Mutations in a nanobody directed at a VOC domain-containing protein

The starting design is a 124-residue nanobody (VHH) that lies along a helix of its target, a VOC domain-containing protein from Actinomycetota, of which the sequence shown may be one domain. All structures here are computed, and every gain or loss in binding is a prediction rather than a measurement.

Target sequence: MKLQHVTVPIPHDGGDAARAFYGGLLGLEERDVLPALDPSRFIWFRVGGERELHLMLTDEPPPERPHFCLVTETLEEHAALRARLEGSGVATRDGTQLVGRLRFTCRDPFGNLIELAHLLD

Starting nanobody: EVQLVESGGGLVRAGGSLRLSCAASLRGVTFSDNVFGWFRQDPGKEREFVAAIIVRKGSTSYPDSVKGRFTISKDNARNAVYLQMNNLKPEDTAVYYCAVYVINYKLKTIPQYWGQGTQVTVSS

Backbone model:
């Protein structure tokens, strides 16, 4: 089996901030929500081809520790992404250094925890 | 080590242009293996991202506040990075810093180095 998507909560009025962060700052391509779903309740982004990140507009707060990880294809892209995030006022924290992985974490505008990494191989 | 020297700052009228230069002295590091950025800072505020370039690919990025007005570029032969700033506004007044993210493939680290900064002042 394969992971096809993850869903994270954002507030009902968070759509513009979410698009600025995920689309603008992280550079993810927005995708149309499937016709059977209410587009006022979801925002979808493509992640690495067929994978998706789903934002659900809800009153539920973001979880404190559960998170997802996005990876870059090159170290140069990882460095450029970190520079862009830090220079745009997004706080970053170094993760524990792991063999085969460079990583840091940040939070989206609503508090969702995100790991950003490059897999060394 | 790495040393960065910015130049090209100064006083310019609104609507004018300036070109900033960042000369890199890279001891034991290949210029094309790095990411360069331009940042700016007002006193008492955090540094703001202005531009970045992935040297190997030539790919660039900008925030909306400068997109279309500022252009980052590179010169491999001179180990230099430039920021062309057009249609300058008083809001662009700041100290501009060059930074480099050095990719150390052997140690698997990305140390960051900063220049001393160059003042840009845009009068109305």
């Amino acid at each position: 089996m394969k992971l096809q998507h993850v869903t994270v909560p954002i507030p009902h009025d968070g759509g513009d901030a979410a698009r600025a962060f995920y689309g603008g700052l992280l550079g993810l391509e927005e995708r149309d929500v499937l016709p059977a779903l209410d587009p006022s309740r979801f925002i979808w982004f493509r992640v690495g081809g067929e994978r998706e990140l789903h934002l659900m507009l809800t009153d539920e707060p973001p979880p404190e520790r559960p998170h997802f990880c996005l990876v870059t294809e090159t170290l140069e892209e990882h460095a450029a992404l970190r520079a862009r995030l830090e220079g745009s006022g997004v706080a970053t924290r170094d993760g524990t250094q792991l063999v085969g992985r460079l990583r840091f974490t940040c939070r989206d505008p609503f508090g969702n925890l995100i790991e950003l990494a490059h897999l060394l191989d | 080590e790495v040393q960065l020297v910015e130049s090209g700052g100064g006083l310019v009228r609104a609507g004018g242009s300036l070109r900033l230069s960042c000369a890199a002295s890279l001891r034991g590091v290949t210029f094309s293996d790095n990411v360069f950025g331009w940042f700016r800072q007002d006193p008492g505020k955090e540094r703001e991202f202005v531009a970045a370039i992935i040297v190997r690919k030539g790919s660039t990025s900008y925030p909306d506040s400068v997109k279309g007005r500022f252009t980052i570029s590179k010169d491999n032969a001179r180990n230099a990075v430039y920021l062309q700033m057009n249609n300058l506004k008083p809001e662009d007044t700041a100290v501009y810093y060059c930074a480099v993210y050095v990719i150390n493939y052997k140690l698997k680290t990305i140390p960051q180095y900063w220049g001393q900064g160059t003042q840009v002042t845009v009068s109305s």

Residues are numbered sequentially along each chain, not by an antibody scheme. The nanobody's CDR2 faces the acidic start of the helix, where R56 and K57 form salt bridges with target E76 and E77, and I54 rests against both glutamates and A80. V35 of CDR1 covers target E76, A79 and A80. Farther along, framework F39 lies over target A83 and G87, and framework F49 over R84 and G87, with a backbone-to-backbone hydrogen bond to G87.

In CDR3, Y101 meets target A79 and A83, I103 meets L75 and E76, and Y105 leans on L75 while hydrogen bonding to E76. K108 reaches the target loop residue L120, and I110 sits between A79 and L102 of a neighbouring strand. Each mutant is built from, and compared with, the best design so far, called the incumbent.

Mutant 1. K108->I + I110->L makes the modelled interaction weaker. In the incumbent, these CDR3 residues touch target L120 and the A79/L102 pair, respectively. Both replacements are hydrophobic and look reasonable for such partners, yet the mutant cannot be placed reliably on the target, so its contacts offer no explanation. The starting design remains the incumbent.

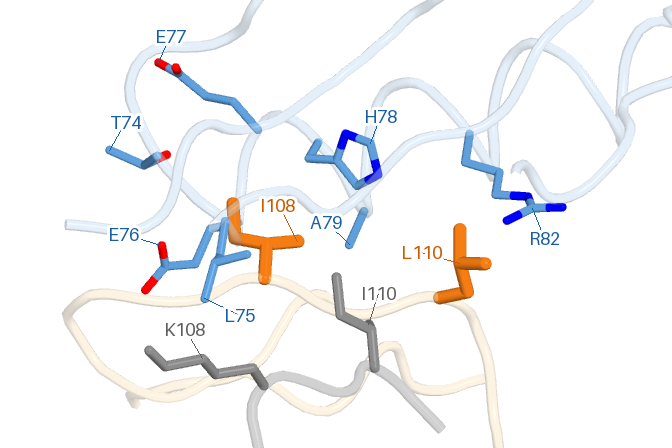
K108->I + I110->L overlaid on the incumbent's pose near target L75, H78 and A79, with old side chains in gray, new ones in orange and target residues in blue. Only one of the repeated predictions is pictured each time, with dashes for its possible hydrogen bonds; the discussion ignores those that don't recur across predictions.

Mutant 2. I103->T + Y105->R + K108->L is predicted to diminish binding. All three CDR3 positions originally face target L75, E76 or L120. Threonine offers less hydrophobic surface than isoleucine, arginine exchanges a ring for a positive charge, and leucine removes a charge. No dependable pose emerges to show which change matters, and the set is dropped.

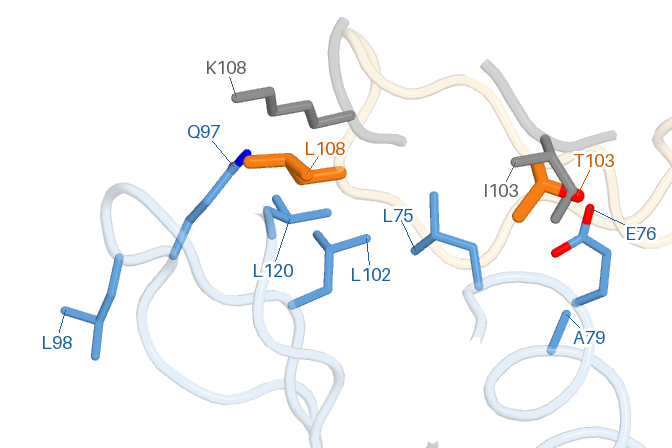
K108->L and I103->T superimposed on the incumbent's pose beside target L75, E76, L102 and L120.

Mutant 3. With I103->T + K108->L, the modelled interaction gets weaker. This is mutant 2 with Y105 left available for its hydrogen bond to target E76, and the binding mode is still uncertain. Loss of the tyrosine therefore seems insufficient to explain the previous result. The incumbent stands.

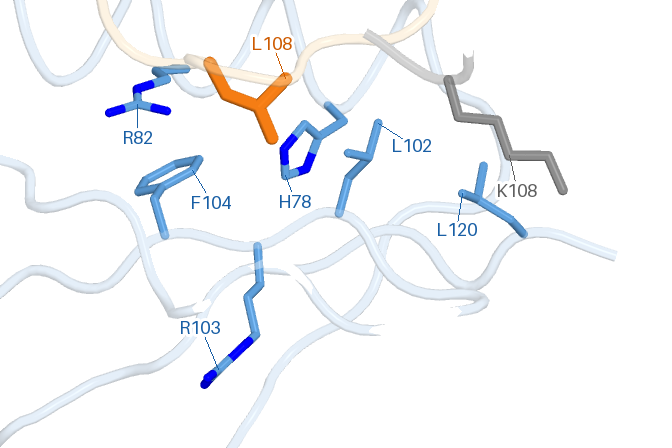
K108->L laid onto the incumbent's pose, with target H78, L102 and L120.

Mutant 4. Y105->R + K108->L lowers predicted binding. Here I103 is preserved, while the side chains that met target L75, E76 and L120 from farther along CDR3 are replaced. Arginine could in principle pair with E76, but there is no trustworthy structure in which to check. Neither mutation is retained.

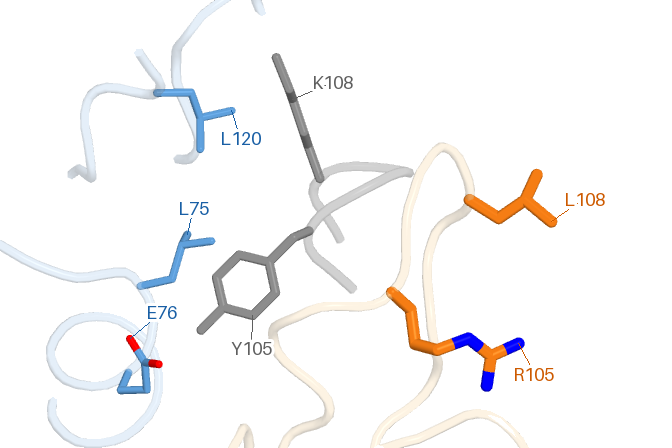
K108->L + Y105->R overlaid on the incumbent's pose next to target L75, E76 and L120.

Mutant 5. K57->T + Y105->D weakens the modelled interaction. Threonine cannot form the salt bridge that K57 of CDR2 made with target E77, and aspartate puts a negative charge where Y105 hydrogen bonded to target E76. Both plausibly suit this acidic patch poorly, although the pose is unresolved and their effects cannot be separated. The pair is discarded.

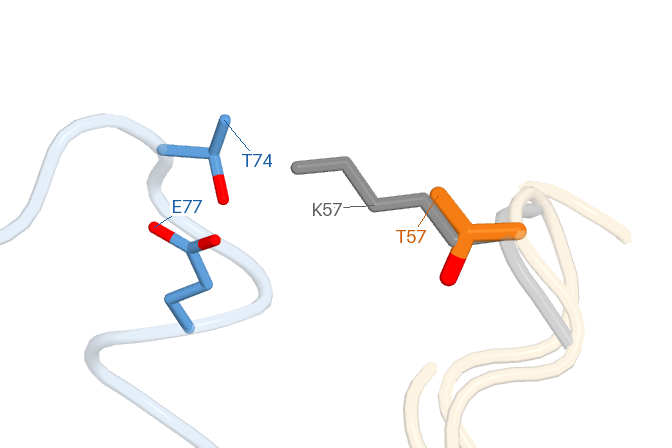
K57->T superimposed on the incumbent's pose near target T74 and E77.

Mutant 6. For D33->S + I103->T + N104->M, the prediction is diminished binding. Neither D33 in CDR1 nor N104 in CDR3 has a consistent partner in the incumbent, so only the I103 contact with target L75 and E76 is directly altered. The mutant finds no settled position, leaving the cause open and the incumbent in place.

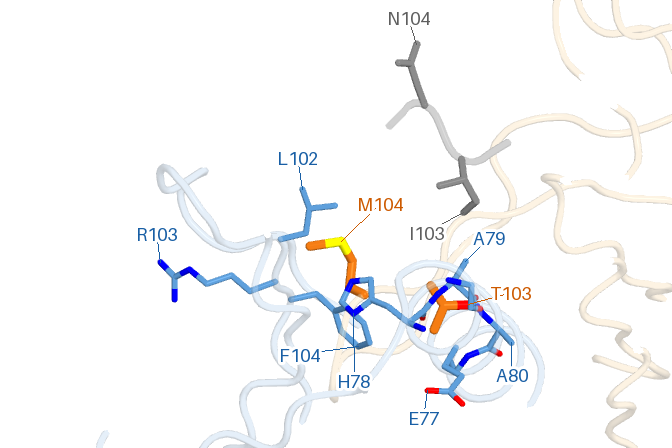
I103->T and N104->M laid onto the incumbent's pose, with target E76, A79, A80 and L102.

Mutant 7. D33->S + K108->L gives a weaker modelled interaction. The pair removes a negative charge from CDR1, at a position with no regular target contact, and a positive one from CDR3, beside target L120. Leucine would seem a natural neighbour for L120, but no reliable complex is obtained. The starting design is kept.

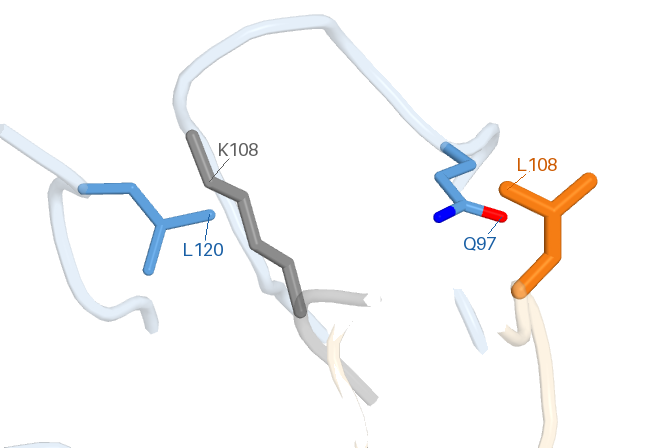
K108->L overlaid on the incumbent's pose beside target Q97 and L120.

Mutant 8. K57->H + Y101->V + I110->P is expected to diminish binding. Histidine, mostly neutral, is a poor substitute for lysine opposite target E77. Valine has less reach than the tyrosine that covered target A79 and A83, and proline constrains the CDR3 backbone where isoleucine met A79 and L102. Any of these could contribute, but the placement is too uncertain to tell, and none is adopted.

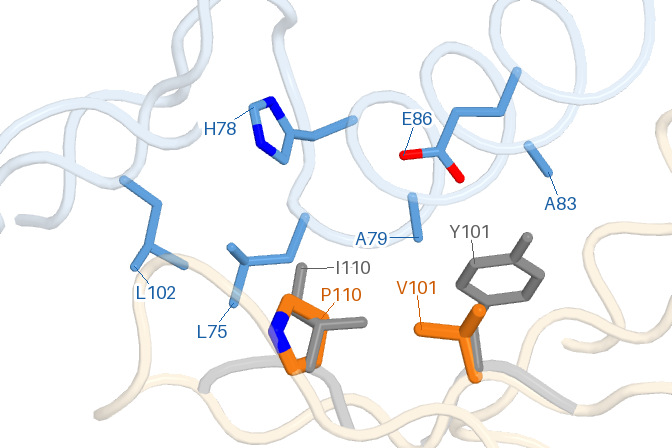
I110->P and Y101->V superimposed on the incumbent's pose near target A79, A83 and L102.

Mutant 9. The modelled interaction gets weaker with V35->I + Y105->K + I110->E. Isoleucine adds bulk where V35 already lies against the target helix, and lysine replaces the ring beside target L75 and E76. Glutamate brings a charge to the nonpolar site at target A79 and L102, a likely mismatch that remains an inference without a credible pose. The incumbent is unchanged.

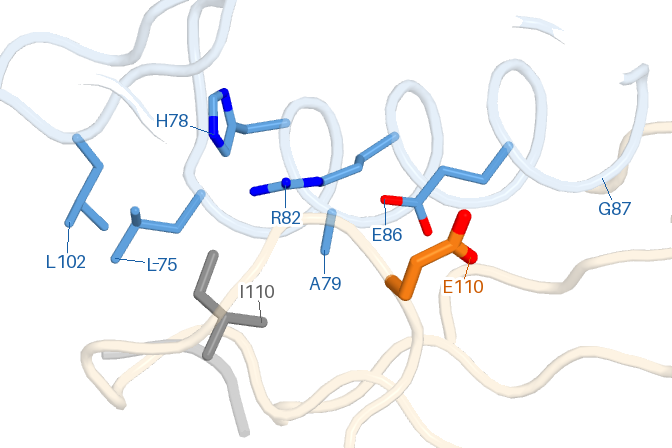
I110->E laid onto the incumbent's pose among target L75, H78, A79 and L102.

Mutant 10. N104->M + K108->L reduces predicted binding. Both mutations make CDR3 more hydrophobic, one at a position with no stable partner and the other beside target L120. The complex is again poorly defined, suggesting that added hydrophobicity in this loop is not enough. Both are set aside.

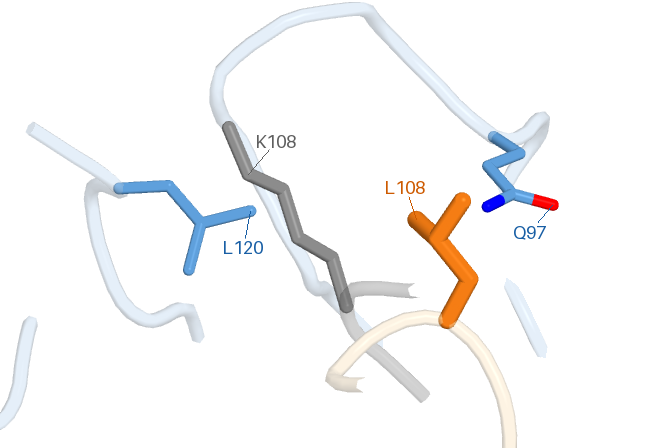
K108->L overlaid on the incumbent's pose, with target Q97 and L120.

Mutant 11. D33->S + K108->L + P111->S is predicted to boost binding greatly. Where K108 touched only target L120, L108 also reaches L75 and G100, bridging the helix and the adjoining loops with a nonpolar side chain. S33 grazes target E76, while V35 loses its contact with A79.

The only difference from mutant 7 is P111->S, so that mutation is decisive in this background, although neither proline nor serine at this CDR3 position keeps contact with the target. One possibility is that removing the proline frees the loop to seat L108. Whether P111->S would help alone is untested. This mutant becomes the incumbent.

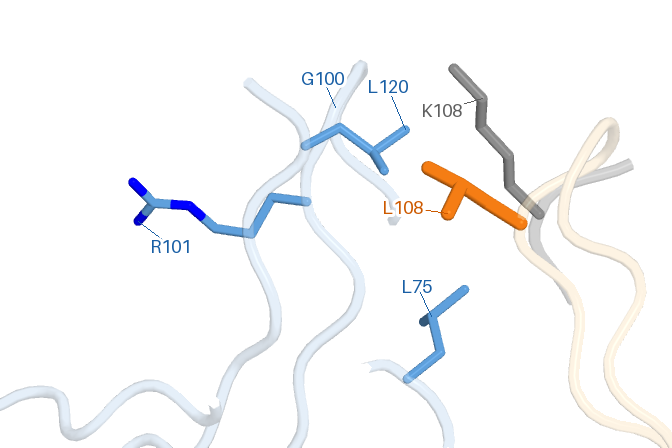
K108->L with target L75, G100, R101 and L120.

Mutant 12. With I103->T + Y105->K, the modelled interaction gets stronger. T103 keeps the contacts that isoleucine made with target L75 and E76. K105 gives up the tyrosine's packing against those residues and its hydrogen bond to E76, and merely brushes L75 and L120. Nearby, I110 gains a contact with target L75 and L108 loses L120.

These contacts do not readily explain the gain. A positive charge near the acidic end of the helix may help, but both mutations appeared earlier in mutants with weaker predicted binding, so any benefit seems to depend on the rest of the sequence. Both are carried forward.

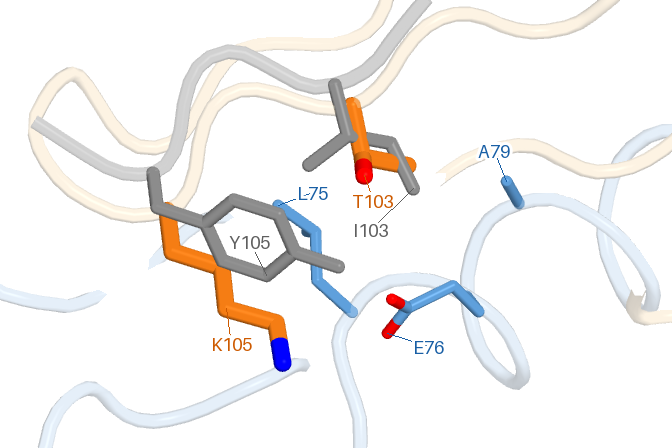
I103->T + Y105->K beside target L75, E76 and A79.

Mutant 13. Y101->E + K105->Y sharply diminishes predicted binding. Glutamate replaces the ring that lay over target A83, and tyrosine returns in place of the lightly engaged K105. The mutant has no well-defined pose. Since Y105 was compatible with a defined complex in mutant 11, suspicion falls mainly on the charge facing an alanine-rich surface, though Y101->E is not tested alone. Mutant 12 remains the incumbent.

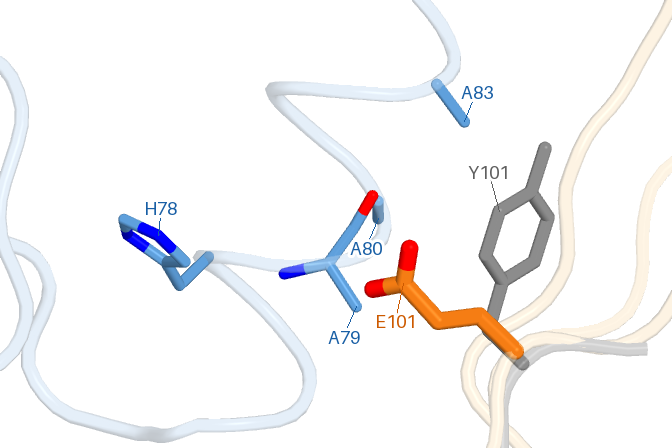
Y101->E superimposed on the incumbent's pose near target A79, A80 and A83.

Mutant 14. S33->N + S61->R + T103->I makes the modelled interaction much weaker. The nanobody adopts a different pose. S61 of CDR2 only skimmed target R84, whereas R61 hydrogen bonds to the backbone of target I10, T58 and E60 and lies against P11 and P62. I103 now meets target A17 instead of L75 and E76, and N33 lacks the light E76 contact of serine. A long cation may be unwelcome beside R84, which could account for the move. The new hydrogen bonds evidently do not compensate, and the incumbent stays.

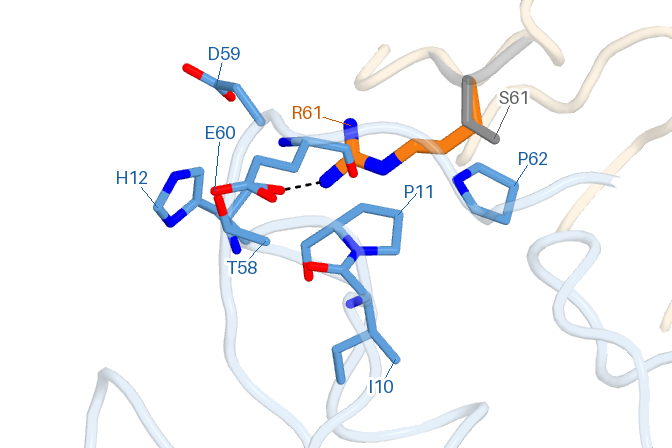
S61->R with the previous binder laid onto the new pose, near target I10, P11, T58, E60 and P62.

Mutant 15. Predicted binding falls steeply with T103->A + K105->L. Alanine trims the branched side chain that met target L75 and E76, and leucine leaves position 105 with neither a charge nor a hydrogen bond donor to offer E76. Either loss could matter, but no reliable pose is available to distinguish them. The mutations are not kept.

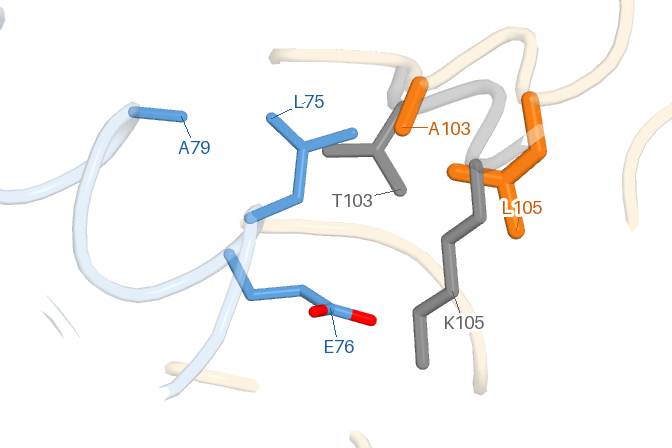
T103->A + K105->L overlaid on the incumbent's pose, with target L75, E76 and A79.

Mutant 16. N34->S + K105->R is predicted to boost binding. While K105 only brushed target L75 and L120, R105 forms a salt bridge with E76, which R56 also engages. Position 34 in CDR1 has no persistent partner before or after. The salt bridge is the likelier source of the gain, though the two mutations are not separated. Both enter the incumbent.

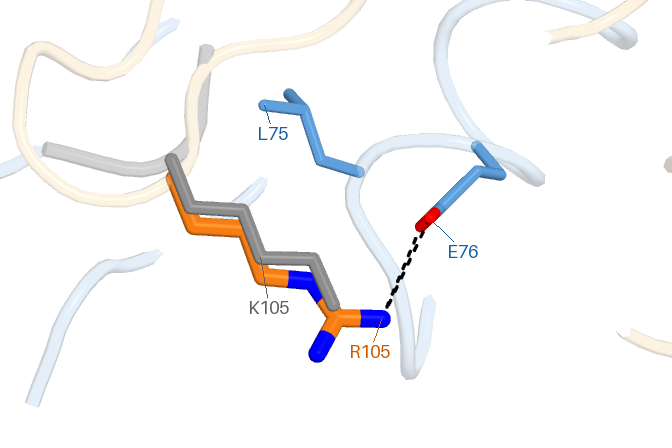
K105->R next to target L75 and E76.

Mutant 16 is the best design overall. It carries D33->S + N34->S + I103->T + Y105->R + K108->L + P111->S and is predicted to bind far more strongly than the starting design, with moderate confidence in the modelled interface.

Final nanobody: EVQLVESGGGLVRAGGSLRLSCAASLRGVTFSSSVFGWFRQDPGKEREFVAAIIVRKGSTSYPDSVKGRFTISKDNARNAVYLQMNNLKPEDTAVYYCAVYVTNRKLLTISQYWGQGTQVTVSS

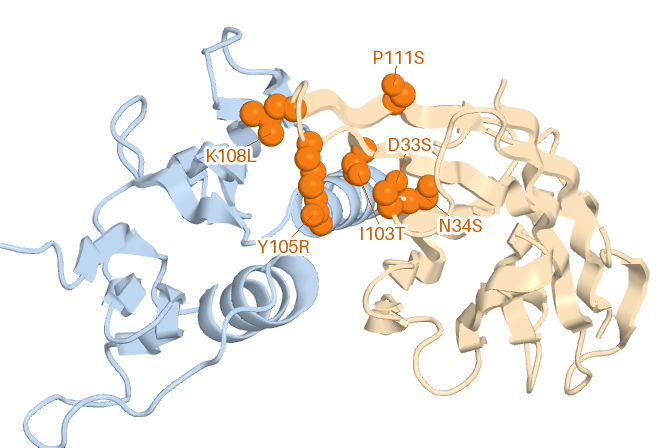
The whole final complex, with the target in pale blue, the nanobody in pale orange and side chains that differ from the start as orange spheres.

The predictions favor a binder that follows the chemistry of the target helix. Target E76 and E77 call for positive side chains, supplied by R56, K57 and R105. The small residues A80, A83 and G87 are covered by nonpolar and aromatic ones, namely V35, I54, F39, F49 and Y101, with F49 adding its backbone hydrogen bond. The patch around target L75, L102 and L120 takes the aliphatic L108 and I110, and a branched residue at 103, here threonine, lies against L75 and E76.

The predictions also favor serine over proline at binder position 111, away from direct contact. The three mutations of mutant 2 all appear in the final design, but are favored only in designs that also carry S33 and S111. Changes to avoid, each seen only in combination, are acidic residues at binder positions 101, 105 or 110, loss of the charge at 57, arginine at 61, and alanine at 103 with leucine at 105.